User: A tryptophan sits beside a leucine and a valine on a largely polar, helical face of this target, enoyl-CoA hydratase from Corynebacterium. The binder is a nanobody, numbered sequentially along its chain.

Target: MAQVEVRIDGPLMCVTVNRHEARNALSARMCDDITAALNNADEQARGTAAIRAVLIRSVGTTFCAGADLGSTAQCDGVAEVTQSDFHDSLTSMLESVVSCGVPVIADIQGPVVGAGMQLALSCDLRLVHHAAWFKVPAASLGFALDGWTINRAQCLLGGGWARSIFLGGATLSAPQAVAAGFALEIADSDAAIAYAHRIAGMAPLALRQLKAALNSADSDYELRGEARDLFEQCWASGDAREGQLARKQKRDPVFTGR

Starting nanobody: EVQLVESGGGLVQPGGSLRLSCTTSTSSFRRYIMGWYRQAPGKQRELVASIYPGSYANYADSMKGRFTISRDNARNTVFLEMNNLTTEDTAVYYCNAGIREYGGPREDYWGQGTQVTVSS

The two are predicted to dock like this:
């Protein structure tokens, strides 16, 4: 069964993440399939303007529980090699969403964790259901975050919420997401589909220009100096390995700062 | 800086087949849109096929059904399988690697090209 399904409904491409038995955790293959869908939408937008908006949604009760470390950790060395492949696939997916020549709307029916938050951040617009909430447990797991994720979160949530989530481990609720301007409104899937169709009815060249202009304004995201050095140190650290191992072993990690 | 090395060109009779290869020098091959372009004498360079990071492939209309693009991410290699060649397919074939990071400008890298000649 396809874990990423694509359906065309007139000018709307609906991308459905369908791995609900694993709470829609993203594998490298799922990221690649989403990338393929977004590249297809971009090609059709640039050519015939046949696709004018993309809706991303998930099946089940969880939007996306983050990265699928279980399916990629088949042997001890696999996590590092597969993690590199996964990071490339994840990055390509996020880049394809941001760079797509049409607006991308997320219909977020439930919890969003880790890489799922990065996917939600990459979308242009978000509608959330009452059951939605957002969490990025990077510090709790010993993981560093890339400059784009940090910058995008600050732009879409504001610095207060970004610090609360990344440093404080806060959970952002659906009402808080709306109050912060991160989500447009609390809605259901029918409302999200209707909204996506309204976007698809707008002038496609104007939407493409506005999205490109918004993206250009968000372009200063590269880590520099100490932040870049610490990013590299963090991923090479014993704590990063301990965080992954403890999660795999379903125990609390013991961090040393090294 | 991505370096691209094409191979597999040569002389082939009409109706014949060739397989082009292009090996790249990048550690993040999976992130690149890989493509094959061609340029016949006196003509502009034209897209033959491209293959996106998610393995979605796009073909110029005149090449559909005859040409197949594929990629081997483990070997940092993209292939073009060309079947039922005609003299109109005679051209220099170029490998391309393109990338666009978070809405930035597309960056393109090109190989030096490999000659394909279809003649009796």
């Amino acid at each position: 069964m396809a874990q990423v399904e694509v359906r065309i409904d007139g000018p709307l491409m609906c991308v459905t993440v369908n791995r609900h038995e694993a709470r829609n955790a993203l594998s490298a293959r799922m990221c690649d399939d989403i990338t393929a869908a977004l590249n297809n939408a971009d090609e059709q937008a640039r050519g015939t303007a046949a696709i004018r908006a993309v809706l991303i949604r998930s099946v089940g009760t969880t939007f996306c529980a983050g990265a699928d470390l279980g399916s990629t950790a088949q042997c001890d060395g696999v996590a590092e090699v597969t993690q590199s492949d996964f990071h490339d696939s994840l990055t390509s997916m996020l880049e394809s969403v941001v760079s797509c020549g049409v607006p991308v709307i997320a219909d977020i029916q439930g919890p969003v964790v880790g890489a799922g938050m990065q996917l939600a951040l990459s979308c242009d617009l978000r509608l959330v259901h009452h059951a939605a909430w957002f969490k990025v447990p990077a510090a709790s797991l010993g993981f560093a975050l890339d400059g784009w994720t940090i910058n995008r979160a600050q732009c879409l949530l504001g610095g207060g919420w970004a610090r609360s989530i990344f440093l404080g481990g806060a959970t952002l609720s659906a009402p808080q997401a709306v109050a912060a301007g991160f989500a447009l409104e609390i809605a259901d899937s029918d409302a999200a589909i209707a909204y996506a169709h309204r976007i698809a009815g707008m002038a496609p060249l104007a939407l493409r220009q506005l999205k490109a202009a918004l993206n250009s304004a968000d372009s200063d995201y590269e880590l520099r100096g100490e932040a870049r050095d610490l990013f590299e140190q963090c991923w090479a650290s014993g704590d990063a390995r301990e965080g992954q191992l403890a999660r795999k072993q379903k125990r609390d990690p013991v961090f040393t700062g090294r | 800086e991505v370096q691209l090395v094409e191979s597999g060109g040569g002389l082939v009779q009409p109706g014949g087949s060739l397989r082009l290869s292009c090996t790249t020098s990048t550690s993040s091959f999976r992130r690149y849109i890989m493509g094959w372009y061609r340029q016949a004498p006196g003509k502009q360079r034209e897209l033959v096929a491209s293959i996106y990071p998610g393995s979605y492939a796009n073909y110029a209309d005149s090449m559909k059904g005859r040409f197949t693009i594929s990629r081997d991410n483990a070997r940092n290699t993209v292939f073009l399988e060309m079947n039922n060649l005609t003299t109109e397919d005679t051209a220099v074939y170029y490998c391309n690697a393109g990338i666009r990071e978070y809405g930035g400008p597309r960056e393109d890298y090109w190989g030096q090209g490999t000659q394909v000649t279809v003649s009796s």

How do they meet?

Reply: The binder's CDR3 lies against that patch, around the target's Trp148. CDR1 faces the target's Asp32, Asp88 and Glu95, and CDR2 covers the helix running from Ala36 to Glu43. All structures and outcomes here are computed, so they are plausible estimates and not measurements.

User: Which way does binding move with Tyr52Glu?

Reply: Downward, by prediction. In CDR2, Tyr52 packs against the target's Asn39 and Glu43 and hydrogen-bonds to Glu43. Glutamate instead touches Ala36 and bonds to Asn39, while the binder's Tyr56 loses its hold on Asn40. A negative charge probably suits the neighborhood of Glu43 poorly.

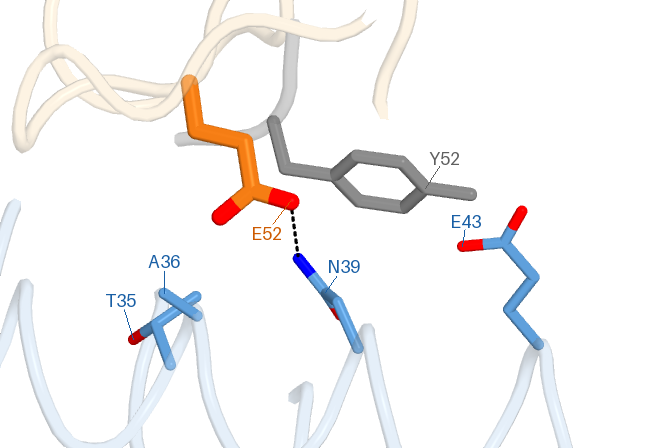
Tyr52Glu near the target's Ala36, Asn39 and Glu43, with the old side chain gray, the new one orange and target residues blue. These views use one predicted model apiece and draw its polar contacts as dashes; the text goes by what most predictions agree on, which may be fewer bonds.

User: Does Glu101Trp improve or worsen binding?

Reply: It is predicted to worsen it greatly. Glu101, in CDR3, rests against the target's Glu95 despite their like charges. Tryptophan removes that repulsion, yet the binder has no reliable placement, perhaps because the ring is too bulky here.

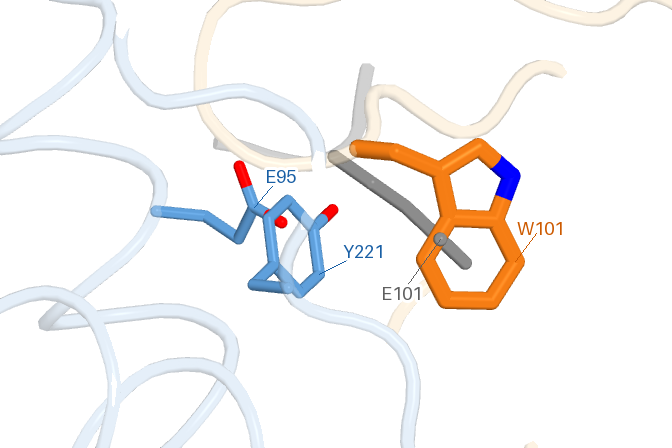
Glu101Trp with the target's Glu95 and Tyr221.

User: With Ser28Gly + Tyr56Phe + Arg100Phe, would the complex be more or less stable?

Reply: Far less stable, as modelled. Originally, Ser28 grazes the target's Asp88, Tyr56 packs on Ala36 and Asn40 and bonds to the latter, and Arg100 sits near the like-charged Arg46. No credible arrangement emerges for the variant, and the loss cannot be assigned to one edit.

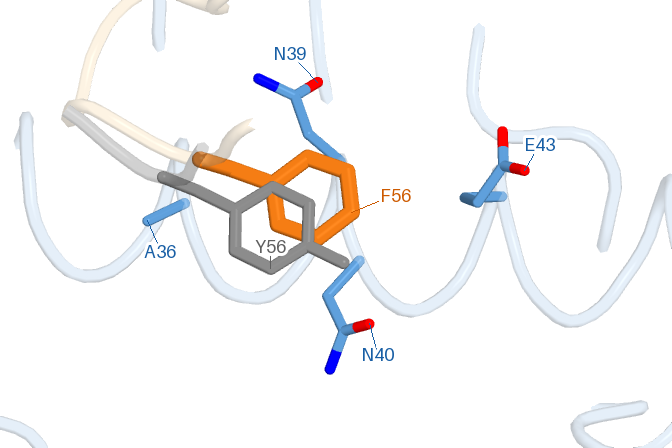
The Tyr56Phe edit with the target's Ala36, Asn39, Asn40 and Glu43.

User: What direction does binding take with Arg30Lys + Arg31Ile + Gly103Asp?

Reply: Steeply downward in the prediction, with no dependable docking. Arg30 and Arg31 form salt bridges to the target's Asp32 and Glu95, respectively, and the backbone of Gly103 bonds to Ser99. Lysine has less reach, isoleucine has no charge, and aspartate adds acid to an acidic face. Any of these could contribute.

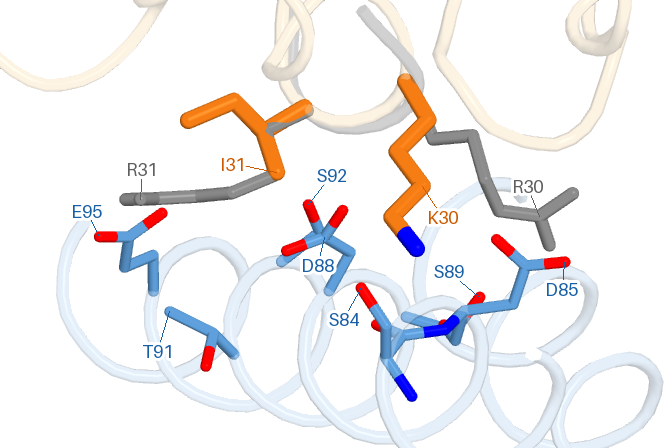
Arg30Lys + Arg31Ile laid onto the earlier pose, near the target's Asp85, Asp88, Ser89 and Glu95.

User: Is Asn58Ser better or worse for binding?

Reply: Better, by prediction, and it becomes the current lead. In CDR2, Asn58 only brushes the target's Glu43, whereas serine hydrogen-bonds to it. The binder's Arg30 also gains a salt bridge to Asp85 and packing on Asp88, and its Pro53 backbone bonds to Asn39. The shorter side chain may let the whole binder settle more closely.

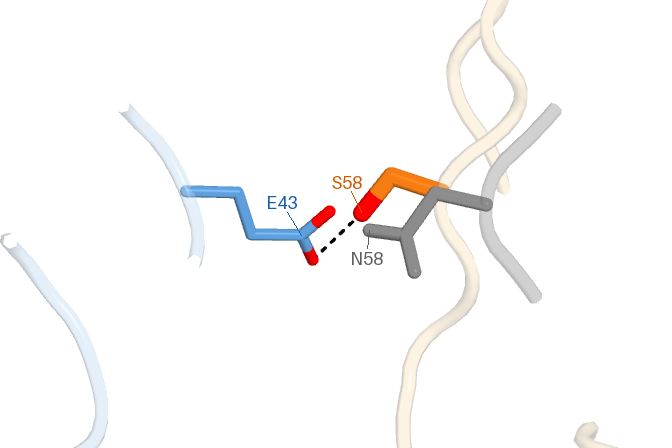
Asn58Ser with the target's Glu43.

User: How would Tyr56Trp + Ser58Ala + Arg100Tyr affect the stability of the complex?

Reply: It is expected to be much less stable. In the current lead, Tyr56 lies along the target's Ala36, Asn39, Asn40 and Glu43, Ser58 bonds to Glu43, and Arg100 skims Glu95. The variant finds no convincing fit. The larger ring and the missing serine hydroxyl are possible causes, but no edit is isolated.

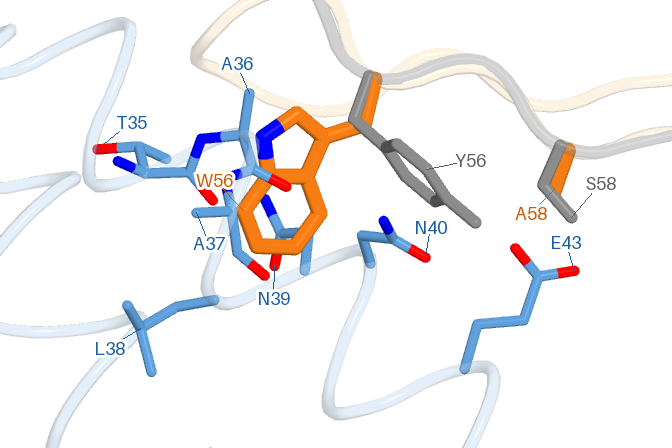
Tyr56Trp + Ser58Ala laid onto the earlier pose, near the target's Ala36, Asn39, Asn40 and Glu43.

User: Does binding shift either way with Tyr102Phe?

Reply: No clear shift is predicted, so the current lead keeps tyrosine. Both rings pack from CDR3 against the target's Leu94, Glu95, Val98, Trp148 and Tyr221, and phenylalanine adds a backbone hydrogen bond to Tyr221. This mostly hydrophobic patch appears to need the ring more than the hydroxyl.

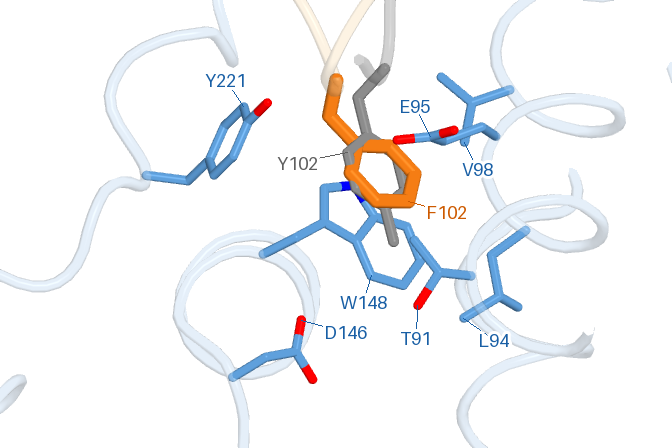
Tyr102Phe with the target's Leu94, Glu95, Val98, Trp148 and Tyr221.

User: Does Arg30Tyr help or hurt binding?

Reply: It hurts badly in the prediction. Arg30 forms salt bridges with the target's Asp32 and Asp85, packs on Asp85 and Asp88, and bonds to Ser89. With tyrosine, the binder's position becomes uncertain. A neutral ring presumably cannot replace a long, positive side chain among these aspartates.

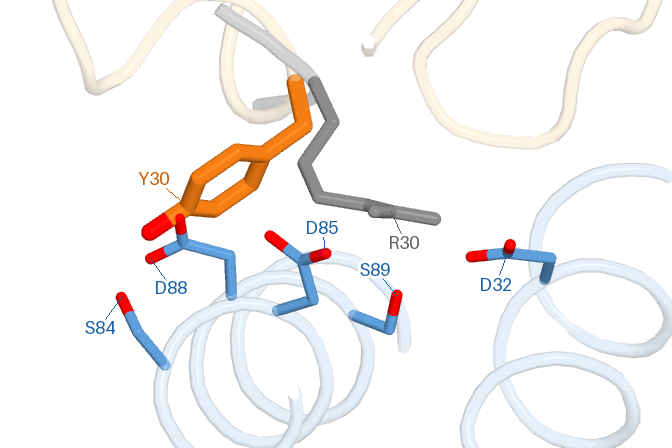
Arg30Tyr laid onto the earlier pose, near the target's Asp32, Asp85, Asp88 and Ser89.

User: Would Tyr56Phe + Glu101Lys + Asp108Asn make the complex more or less stable?

Reply: More stable, as computed, and this design becomes the current lead. Phe56 gives up tyrosine's hydrogen bonds to the target's Asn40 and Glu43 but keeps its packing. Lys101 retains a backbone bond to Tyr221 and ends the like-charge pairing with Glu95. Position 108, in CDR3, makes no consistent contact before or after. Shedding negative charge near an acidic surface may help, though the edits share the credit.

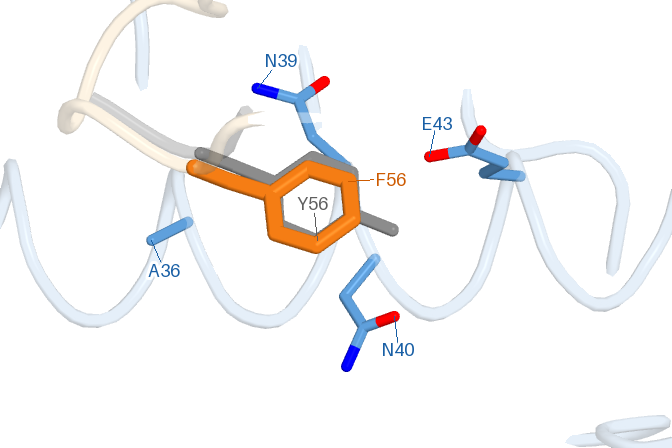
The Tyr56Phe edit with the target's Ala36, Asn39, Asn40 and Glu43.

User: Where does binding go with Arg30Pro + Tyr52Phe + Phe56Met?

Reply: Sharply down, by prediction, with no trustworthy placement. Proline cannot make Arg30's salt bridges, phenylalanine lacks the hydroxyl with which Tyr52 now bonds to the target's Arg46, and methionine replaces the flat ring against the Ala36 to Glu43 helix. Their separate costs are unknown.

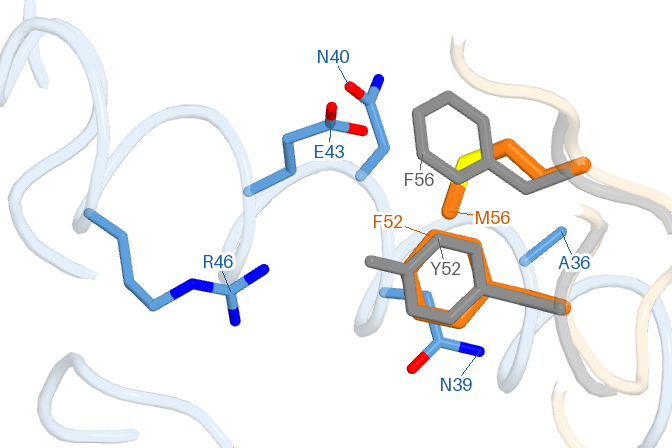
Phe56Met + Tyr52Phe laid onto the earlier pose, near the target's Asn39, Asn40, Glu43 and Arg46.

User: Does Pro53Ala strengthen or weaken binding?

Reply: It is predicted to weaken it greatly. The backbone of Pro53 bonds to the target's Asn39, while alanine makes no lasting contact. The binder's Ser58 also loses its bond to Glu43 and Arg30 its packing on Asp88, although Arg100 gains contact with Ser99. Proline's rigidity probably holds CDR2 in shape.

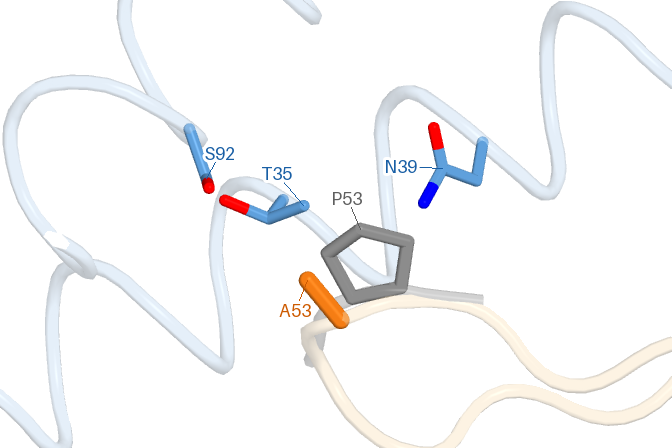
Pro53Ala with the target's Thr35, Asn39 and Ser92.

User: Is the complex more or less stable with Ser28Ala + Phe56Leu + Gly103Ile?

Reply: Much less stable in the prediction, and no well-defined complex emerges. Ser28 has only a glancing contact with the target's Asp88, but leucine removes Phe56's aromatic surface, and isoleucine may crowd the spot where Gly103 bonds to Ser99. These effects cannot be separated.

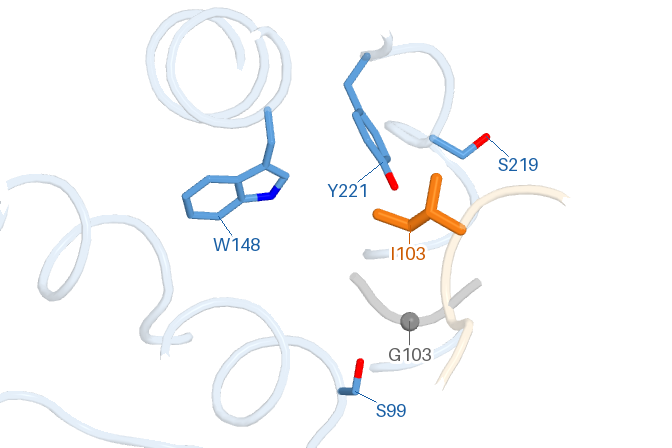
The Gly103Ile edit laid onto the earlier pose, near the target's Ser99, Trp148 and Tyr221.

User: In which direction does Phe56Gly move binding?

Reply: Strongly downward, as modelled. Phe56 covers the target's Ala36, Asn39, Asn40 and Glu43, whereas glycine keeps no stable contact, and the binder's Pro53 loses its bond to Asn39. This lone edit suggests that the ring both packs on the helix and steadies its own loop.

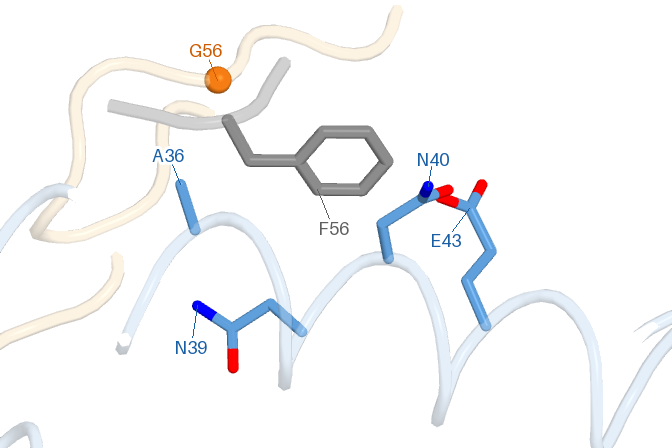
Phe56Gly with the target's Ala36, Asn39, Asn40 and Glu43.

User: Does Arg31Tyr + Pro53Tyr + Phe56Thr improve or worsen binding?

Reply: It is expected to worsen it substantially, and the binder docks differently. Position 31 leaves the target's Asp88, Thr91 and Glu95 for Asn39, Asp42 and Glu43. Tyr53 trades proline's bond to Asn39 for packing on Thr35, Ser92, Glu95 and Ser96, and Thr56 leaves the Asn40 helix to bond with Glu95. These new contacts apparently do not make up for the old ones.

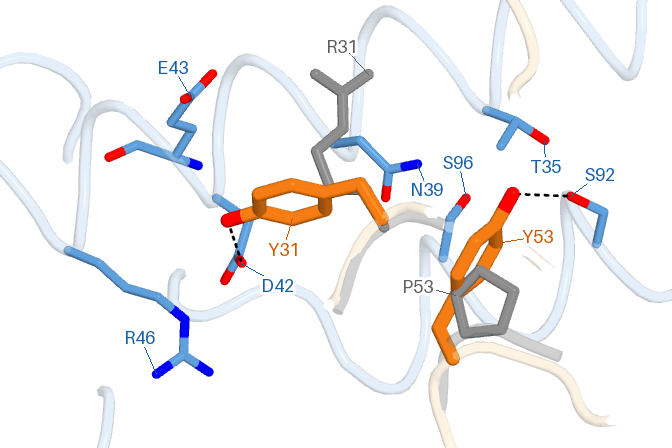
Arg31Tyr + Pro53Tyr near the target's Thr35, Asn39, Asp42, Glu43 and Ser92, with the old binder laid onto the new pose.

User: Would Ser55Asn leave the complex more or less stable?

Reply: More stable, by prediction, making it the current lead. Neither serine nor asparagine at this CDR2 position touches the target consistently, so the contacts do not explain the gain.

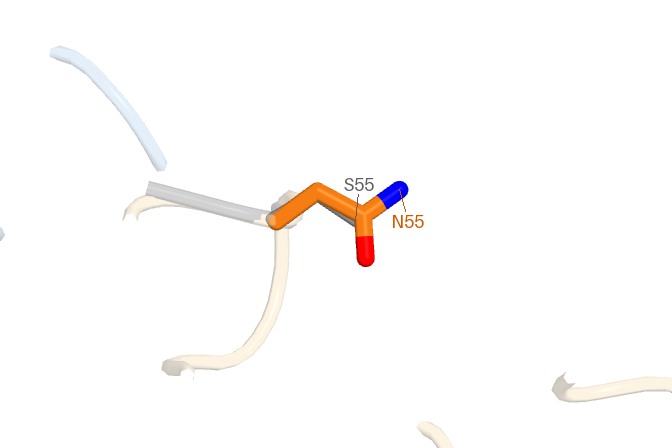
Ser55Asn, with no target residue close enough to be drawn.

User: Which design is best overall?

Reply: The one carrying Ser55Asn + Tyr56Phe + Asn58Ser + Glu101Lys + Asp108Asn. It is predicted to bind far better than the starting nanobody, with a confidently modelled interface.

Final nanobody: EVQLVESGGGLVQPGGSLRLSCTTSTSSFRRYIMGWYRQAPGKQRELVASIYPGNFASYADSMKGRFTISRDNARNTVFLEMNNLTTEDTAVYYCNAGIRKYGGPRENYWGQGTQVTVSS

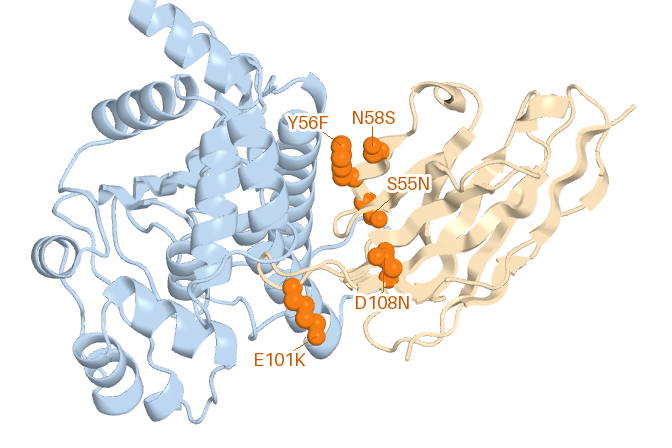
The final complex, with the target pale blue, the binder pale orange and side chains that differ from the start as orange spheres.

User: What does this target want from a binder?

Reply: The predictions favor positive charge in CDR1, with Arg30 reaching the target's Asp32 and Asp85, and Arg31 reaching Glu95, though Arg31 is never changed alone.

In CDR2, they favor Tyr52 bonding to the target's Glu43 and Arg46, a rigid Pro53 beside Asn39, a phenyl ring at 56 against the helix, and the small, polar Ser58 at Glu43. Asn55 is preferred for reasons that remain unclear.

In CDR3, they favor tyrosine or phenylalanine at 102 against the target's Leu94, Val98 and Trp148. The best design also has Lys101 against Glu95 and keeps Gly103 at Ser99, although neither choice is isolated.

They argue against acid at binder position 52, tryptophan at 101, and giving up Arg30, Pro53 or the ring at 56.